Q: How can a nanobody hold a protein surface where greasy side chains lie among amides, charges and exposed backbone? It has to cover the nonpolar parts without leaving buried polar groups unpaired. The target here is an HTH ArsR-type domain-containing protein, and both chains are numbered sequentially, with no antibody scheme.

Target: MDQPDFFKCLSDPTRLDILKIVLAQGNVCVCEITEALNLSQPKISRHLALLRNLSILLDQRKGQWVYYRLNPELPEWANAVLNIIAAQTANSVVGRSDLIQINSCCE

Starting nanobody: QVQLQESGGGLVQPGGSLRLSCAASGFTSSIVSQRWYRQAPGEEREFVAFIFVPSGITNYADSVKGRFTISRDNGKNTLYLQMNSLKPEDTAVYFCVAEDRDWRDSWGQGTQVTVSS

Here is the predicted structure of the unmutated complex.
């Protein structure tokens, strides 16, 4: 993965917020992200596609829902950047762990 | 396939500390993240703490931030939960969970933590 492409992808405020949710919760479905950010699912899905295309996030279909998580094969420098972001967002509304409790939208 | 075994639970007074352990065996190199959950009688299971294994990124439920610390010894494939300043509200069965590269969750059997004077 090219470093400029990685940083260009992170420079968008919506994609950064999506990343903060994934960093806080580890494994989230698309409807949990749309509910947390109060944005339309087509808009969220477009941003998720960009994150997936760079292999920053991986996706998996589980039944009728699509789930996202960090790519475990990210290079060490990318993990270091994400670690800094996670540390800075630990108490933000977007990064709060209580967002994991939005399971009802993916049941 | 990953197998998990929790230990370190018990009875402790309010304000006390416990350290839970979760030993992983089997295909432990496939683990990508681990979590602690807890469940009190008559309540739904509650998220406690999370660790992403490759980078060490962690997160915590608001109710335990500043009191609990999740950590992992990757060489021993053992997950820990250091619990300080324990409260009666922390009384629960604590479960460790591992998510592998194939998006499968493996659960331990749980260890009881009781905080009572």
């Amino acid at each position: 993965m090219d470093q400029p492409d990685f940083f260009k992808c992170l420079s968008d405020p919506t994609r950064l917020d999506i990343l903060k949710i994934v960093l806080a919760q580890g494994n989230v479905c698309v409807c949990e992200i749309t509910e947390a950010l109060n944005l339309s699912q087509p808009k969220i899905s477009r941003h998720l596609a960009l994150l997936r295309n760079l292999s920053i996030l991986l996706d998996q279909r589980k039944g009728q829902w699509v789930y996202y998580r960090l790519n475990p094969e990210l290079p060490e420098w990318a993990n270091a950047v994400l670690n800094i972001i996670a540390a800075q967002t630990a108490n933000s509304v977007v990064g709060r762990s209580d967002l994991i409790q939005i399971n009802s939208c993916c049941e | 396939q990953v197998q998990l075994q929790e230990s370190g639970g018990g009875l402790v007074q309010p304000g006390g500390s416990l350290r839970l352990s979760c030993a992983a065996s089997g295909f432990t190199s496939s683990i990508v993240s681990q979590r602690w959950y807890r469940q009190a009688p008559g309540e739904e299971r509650e998220f406690v703490a999370f660790i992403f294994v490759p980078s060490g990124i962690t997160n915590y439920a608001d109710s335990v931030k500043g009191r609990f610390t999740i950590s992992r010894d990757n060489g021993k494939n053992t997950l820990y939960l250091q619990m300080n300043s324990l409260k009666p509200e922390d009384t629960a069965v604590y479960f460790c969970v591992a998510e592998d590269r194939d998006w499968r969750d493996s659960w331990g059997q749980g260890t009881q933590v009781t905080v009572s004077s």

A: The site spans helices, strands and loops, so the binder must match shape as well as chemistry. All structures and binding effects discussed here are computed, not measured.

Q: Take Arg35Asp/Phe50Leu/Glu99Pro. In the starting binder, Arg35 in CDR1 hydrogen-bonds to the backbone of target Gln25, and Phe50 in CDR2 rests on target Gly26. Glu99 in CDR3 hydrogen-bonds to target Asn27 and forms a salt bridge with target Arg69. What happens?

A: There is a large predicted loss, and no reliable bound structure emerges. Reversing a charge, shrinking a side chain and replacing a carboxylate with proline could each do harm, and their effects cannot be separated. The start remains the working design.

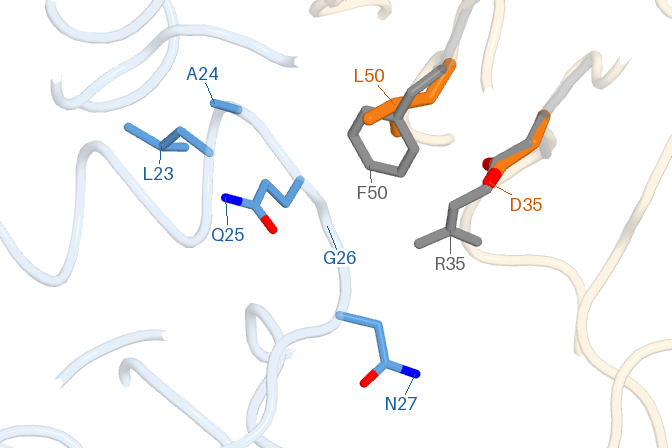
Phe50Leu and Arg35Asp on the earlier pose near target Leu23 to Asn27, with old side chains gray, new ones orange and target residues blue. The close-ups each come from a single predicted structure, whose polar contacts are dashed; only those that persist from model to model count as bonds in the text.

Q: What about Phe52Ser/Glu99Gln/Trp103Lys? Besides Glu99, this changes Phe52 in CDR2, which touches target Leu70 and Pro72, and Trp103 in CDR3, which lies against target Asn27 and strand residues including Leu58, Gln60, Tyr67 and Arg69.

A: Predicted affinity decreases sharply, again without a trustworthy pose. Removing two aromatic rings and a salt-bridging charge probably strips away too much, though no single substitution can be blamed.

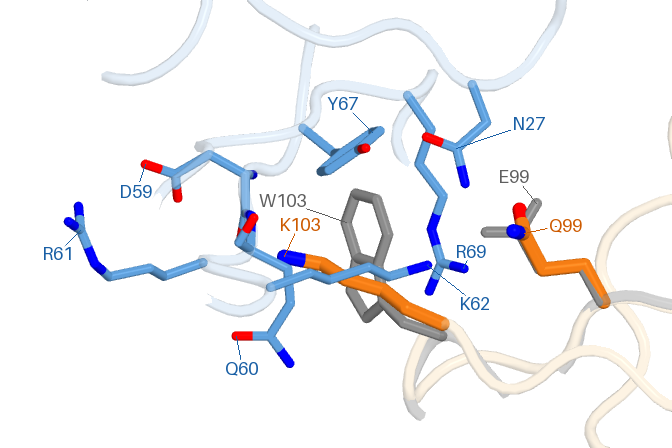
Trp103Lys and Glu99Gln on the earlier pose, near target Asn27, Gln60, Lys62, Tyr67 and Arg69.

Q: Binder Arg101, in CDR3, touches target Pro72, pairs with Glu73 and hydrogen-bonds through its backbone to Arg69. How does Arg101Asn fare?

A: Predicted affinity is about the same, so arginine stays. Asparagine gives up Pro72 and the salt bridge but keeps the backbone bond, while binder Val32 picks up target Arg69. The arginine side chain seems dispensable.

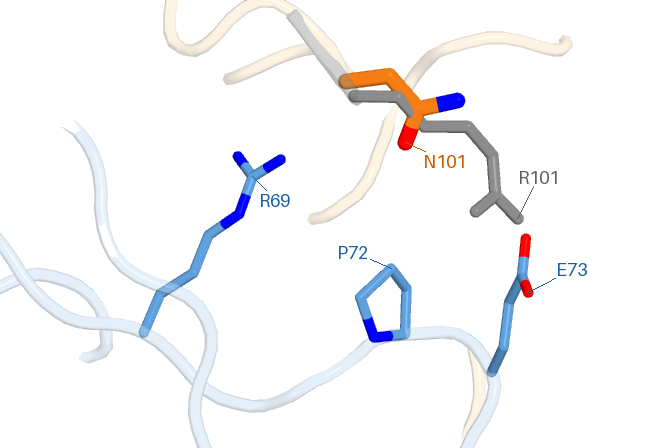
Arg101Asn beside target Arg69, Pro72 and Glu73.

Q: Phe52Tyr adds a hydroxyl to the binder ring that touches target Leu70 and Pro72. What does that do?

A: It gives a predicted gain, and this mutant becomes the working design. Tyrosine keeps Leu70 but leaves Pro72. Elsewhere, binder Asp62 gains a hydrogen bond to target Ser97, while contacts with target Leu82 and Ala90 lapse. The hydroxyl has no modelled partner on the target, so the contacts do not clearly explain the gain.

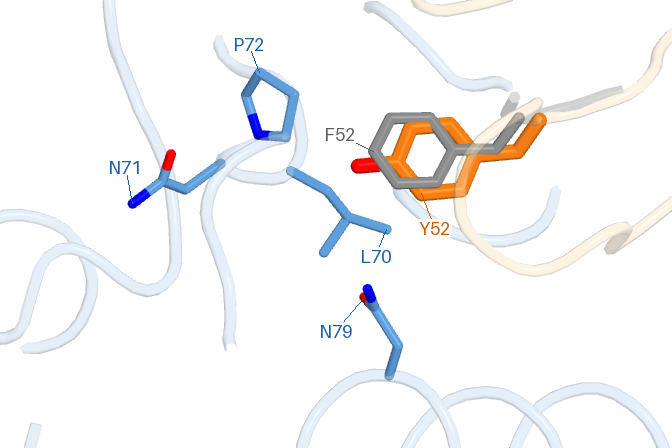
Phe52Tyr near target Leu70, Asn71, Pro72 and Asn79.

Q: Consider Phe50Ser/Asn59Met/Asp105Asn. Binder Phe50 sits on target Gly26. Asn59, in CDR2, hydrogen-bonds to the backbone of target Ala24 and touches Ser97. Asp105, in CDR3, has no consistent partner on the target.

A: Predicted affinity increases greatly, and all three substitutions enter the working design. The binder shifts its pose. Ser50 hydrogen-bonds to the backbone of target Leu23, Met59 settles against target Lys20, Leu23, Ala24, Ala86 and Val94, and Asn105 hydrogen-bonds to target Asn27. In the framework, binder Tyr37 gains a bond to target Gln25, although backbone bonds from binder Ser55 and Tyr60 are lost.

A smaller residue at 50 may let the binder reseat, and methionine suits a largely nonpolar patch between helices. This mutant alone cannot divide the credit.

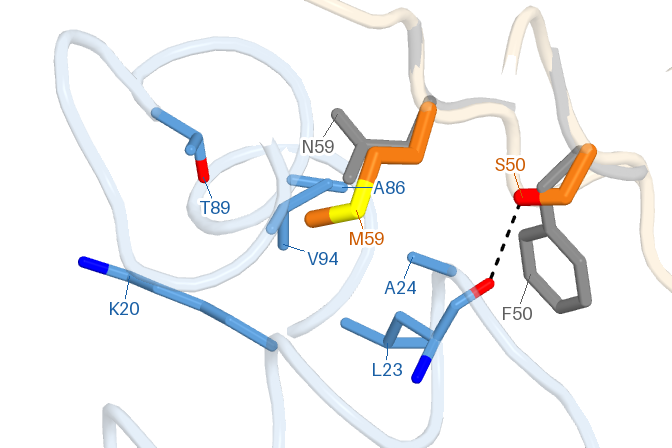
Asn59Met and Phe50Ser, with the old binder laid onto the new pose, near target Lys20, Leu23, Ala24, Ala86 and Val94.

Q: Met59Asn restores the original binder residue where methionine covers that helical patch. What is the effect?

A: It is expected to hurt, so Met59 stays. Asparagine touches only target Leu23, and binder Glu99 loses a hydrogen bond to target Asn27. This isolates a contribution from methionine, probably because a short polar amide cannot cover the same nonpolar surface.

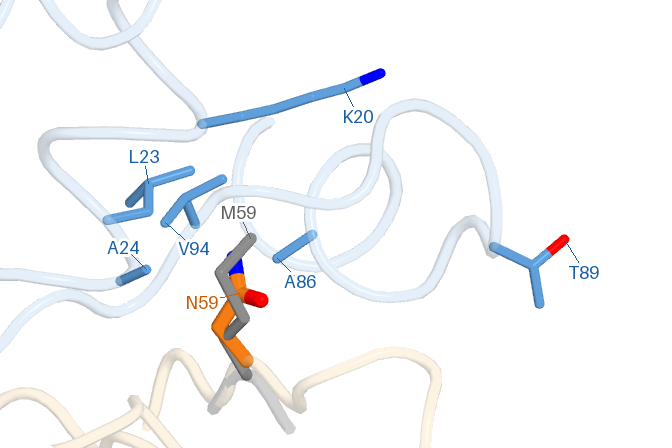
Met59Asn among target Lys20, Leu23, Ala24, Ala86 and Val94.

Q: And Trp103Pro? Binder Trp103 spreads across the target's strands, and backbone hydrogen bonds link it to target Asn27 and Lys62.

A: The result is a predicted loss, and tryptophan is kept. Proline touches target Asn27, Lys62 and Tyr67, but the backbone bonds and most of the strand packing vanish, and contacts rearrange elsewhere. Its small ring and lack of a backbone NH likely make it a poor replacement.

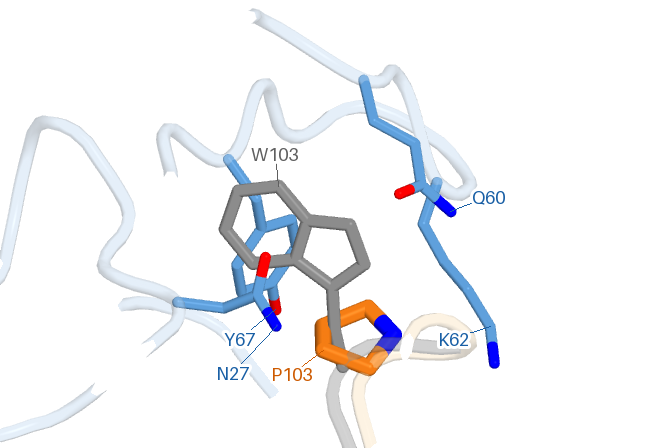
Trp103Pro, with the old binder laid onto the new pose, near target Asn27, Gln60, Lys62 and Tyr67.

Q: Binder Tyr52 now hydrogen-bonds to the backbone of target Val22 and lies against Leu23 and Leu70. What comes of reverting it with Tyr52Phe?

A: Predicted affinity barely moves, and Tyr52 is retained. Phenylalanine loses the hydrogen bond but still meets both leucines. In this pose the ring appears to matter more than the hydroxyl, so tyrosine's earlier advantage seems to depend on its surroundings.

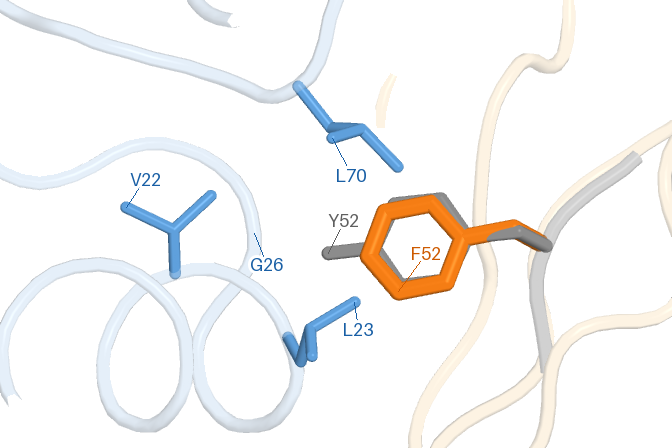
Tyr52Phe beside target Val22, Leu23, Gly26 and Leu70.

Q: Met59Lys puts another long, flexible binder side chain at the patch around target Leu23, Ala86 and Val94. How does it compare?

A: It is expected to hurt badly, and no dependable pose is found. Lysine would bring a positive charge onto nonpolar surface beside target Lys20. Taken with asparagine, this suggests that the position needs hydrophobicity as well as reach.

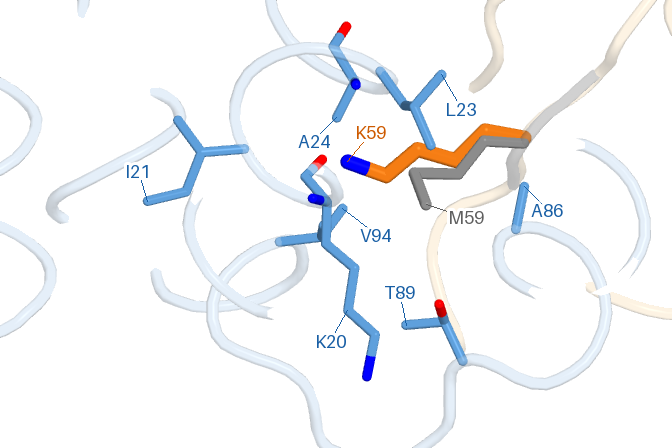
Met59Lys on the earlier pose, among target Lys20, Leu23, Ala24, Ala86 and Val94.

Q: Binder Asp100, in CDR3, meets the target only through a backbone hydrogen bond to Arg69. What does Asp100His do?

A: There is no clear predicted gain or loss, and it is not adopted. The backbone bond persists, as it can with most side chains. A few contacts appear elsewhere, including a salt bridge from binder Arg101 to target Glu73, without evident benefit.

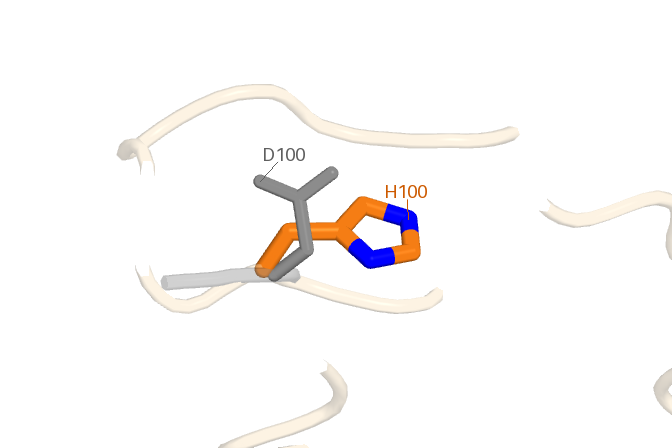
Asp100His, with no target residue close enough to be drawn.

Q: And Asp100Gln, at that same backbone contact with target Arg69?

A: Predicted affinity again holds steady, so Asp100 remains. The backbone bond survives and the same salt bridge appears. Acid, imidazole and amide all serve, presumably because this side chain makes no contact with the target.

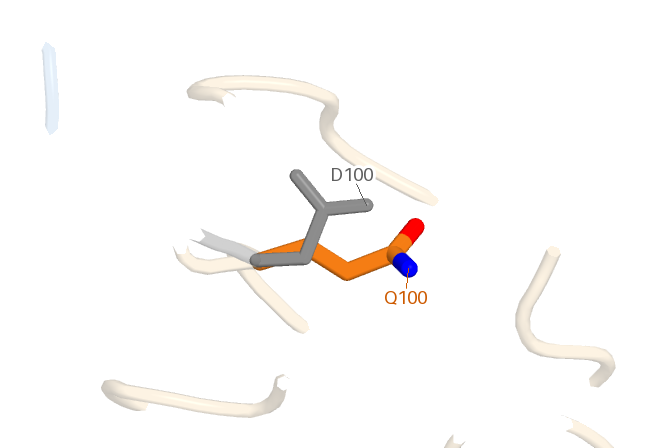
Asp100Gln, with no target residue near enough to show.

Q: Trp103Glu places an acid where the binder's indole lies against target Leu58, Asp59, Tyr67 and Arg69. What follows?

A: A large predicted loss follows, with no credible bound structure. Although target Lys62 and Arg69 are nearby, glutamate lacks the broad ring and would bring its charge near target Asp59. Along with proline, it points to a need for extensive packing here.

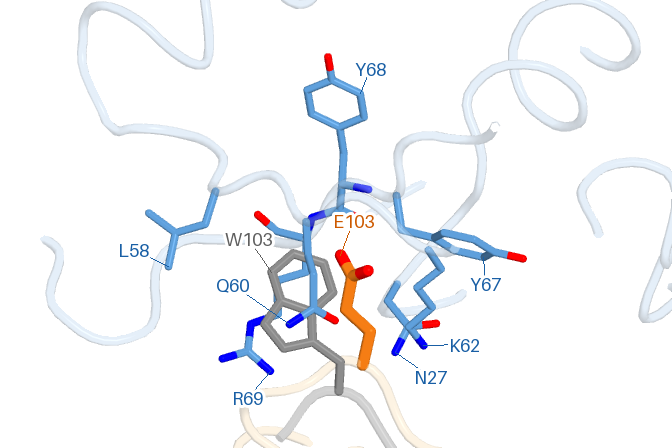
Trp103Glu on the earlier pose, near target Leu58, Gln60, Lys62, Tyr67 and Arg69.

Q: How about Ser50Arg/Met59Pro/Arg101Tyr? Binder Ser50 bonds to the backbone of target Leu23, Met59 covers the helical patch, and Arg101 makes a backbone bond to target Arg69.

A: Predicted affinity decreases, and the working design stands. Arg50 bonds to the backbone of target Ala24 and Gln25, and Tyr101 adds contact with target Pro72. Pro59, however, reaches only target Ala24 and Ala86, and binder Arg35 and Tyr37 lose target Gln25. Reduced coverage at 59 fits the other results there, but the substitutions are confounded.

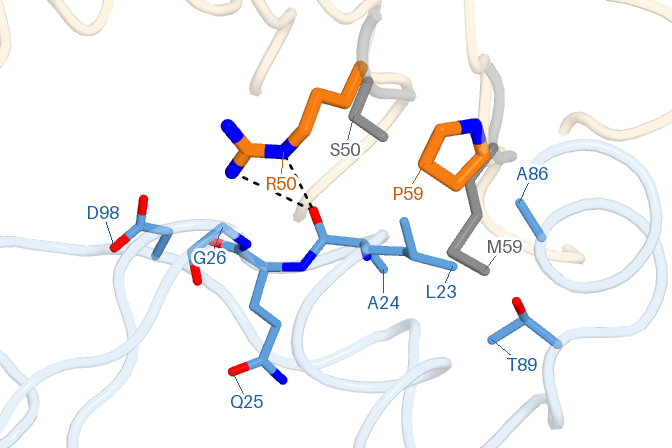
Met59Pro and Ser50Arg near target Leu23, Ala24, Gln25, Gly26 and Ala86.

Q: Binder Asn105 hydrogen-bonds to target Asn27. What happens with Asn105Ala?

A: Predicted affinity decreases steeply, so Asn105 stays. Alanine makes no lasting contact with the target. Binder Tyr52 also trades target Val22 and Leu23 for backbone bonds to Leu70 and Asn71. The amide may therefore help position the binder beyond supplying its own hydrogen bond.

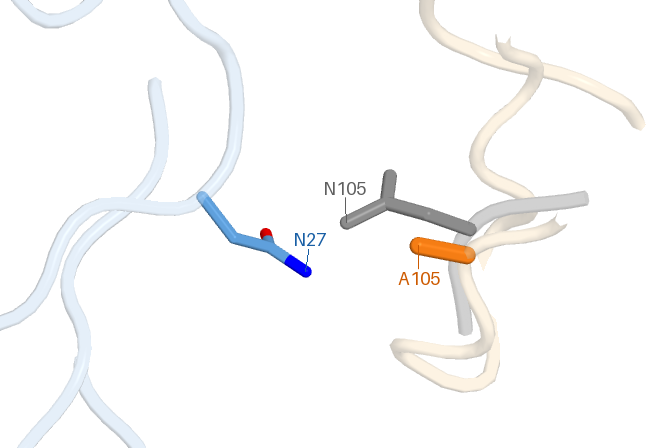
Asn105Ala beside target Asn27.

Q: Binder Arg35 now rests against target Gln25. What is the effect of Arg35His?

A: Predicted affinity is essentially unchanged, and arginine is retained. Histidine still touches Gln25 and adds a bond to the backbone of target Ala24, while binder Tyr37 loses its bond to Gln25. These changes may offset each other, and a full positive charge seems unnecessary.

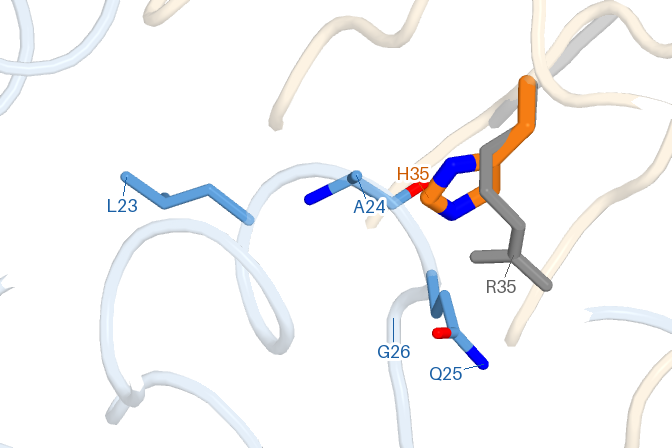
Arg35His near target Leu23, Ala24, Gln25 and Gly26.

Q: And Arg35Lys, which keeps the positive charge beside target Gln25?

A: That brings a large predicted loss. Lysine touches Gln25 and bonds to its backbone, but Tyr37 again loses its bond, and this time binder Glu99 and Asn105 also lose hydrogen bonds to target Asn27. Disruption around Asn27 is a plausible cause. The flat groups of arginine and histidine may support that arrangement in a way lysine cannot.

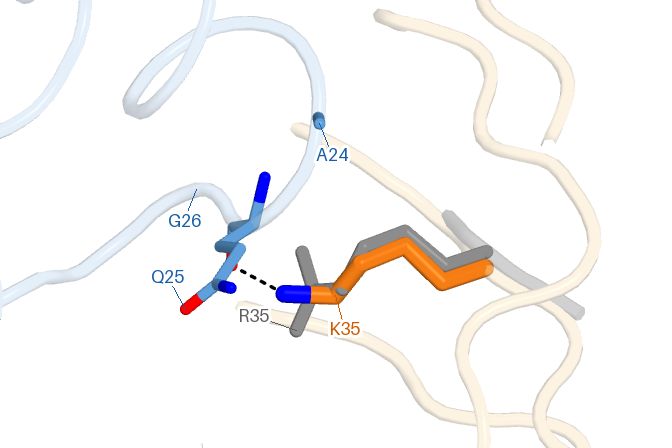
Arg35Lys near target Ala24, Gln25 and Gly26.

Q: Which design comes out best overall?

A: The one carrying Phe50Ser/Phe52Tyr/Asn59Met/Asp105Asn, which shows a large predicted gain over the start and has a confidently modelled interface.

Final nanobody: QVQLQESGGGLVQPGGSLRLSCAASGFTSSIVSQRWYRQAPGEEREFVASIYVPSGITMYADSVKGRFTISRDNGKNTLYLQMNSLKPEDTAVYFCVAEDRDWRNSWGQGTQVTVSS

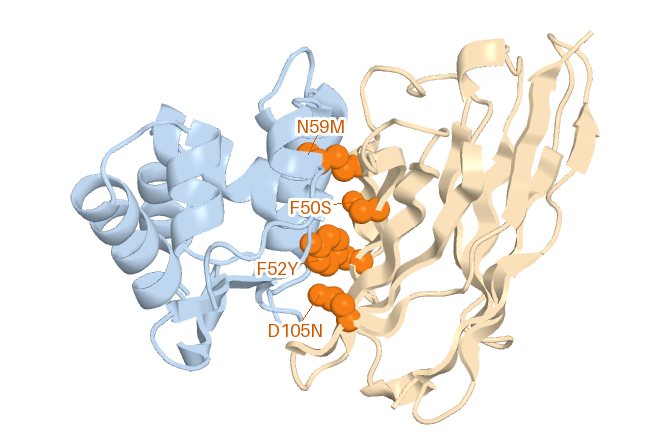
The whole final complex, with the target pale blue, the binder pale orange and side chains that differ from the start as orange spheres.

Q: What does this target want from a binder?

A: The predictions favor a long, uncharged, hydrophobic side chain at binder position 59, with methionine covering the patch around target Leu23, Ala24, Ala86 and Val94. They favor tryptophan at 103 across the target's strands, and asparagine at 105 to hydrogen-bond with target Asn27. Binder Glu99 links target Asn27 and Arg69, and the small Ser50 reaches the backbone of target Leu23, though neither is tested alone.

At binder position 52, either aromatic ring tried suits target Leu23 and Leu70 in the final pose, and at 35 arginine or histidine serves. Positions 100 and 101 bond through their backbones and appear more forgiving. The predictions argue against asparagine or lysine at 59, proline or glutamate at 103, alanine at 105 and lysine at 35.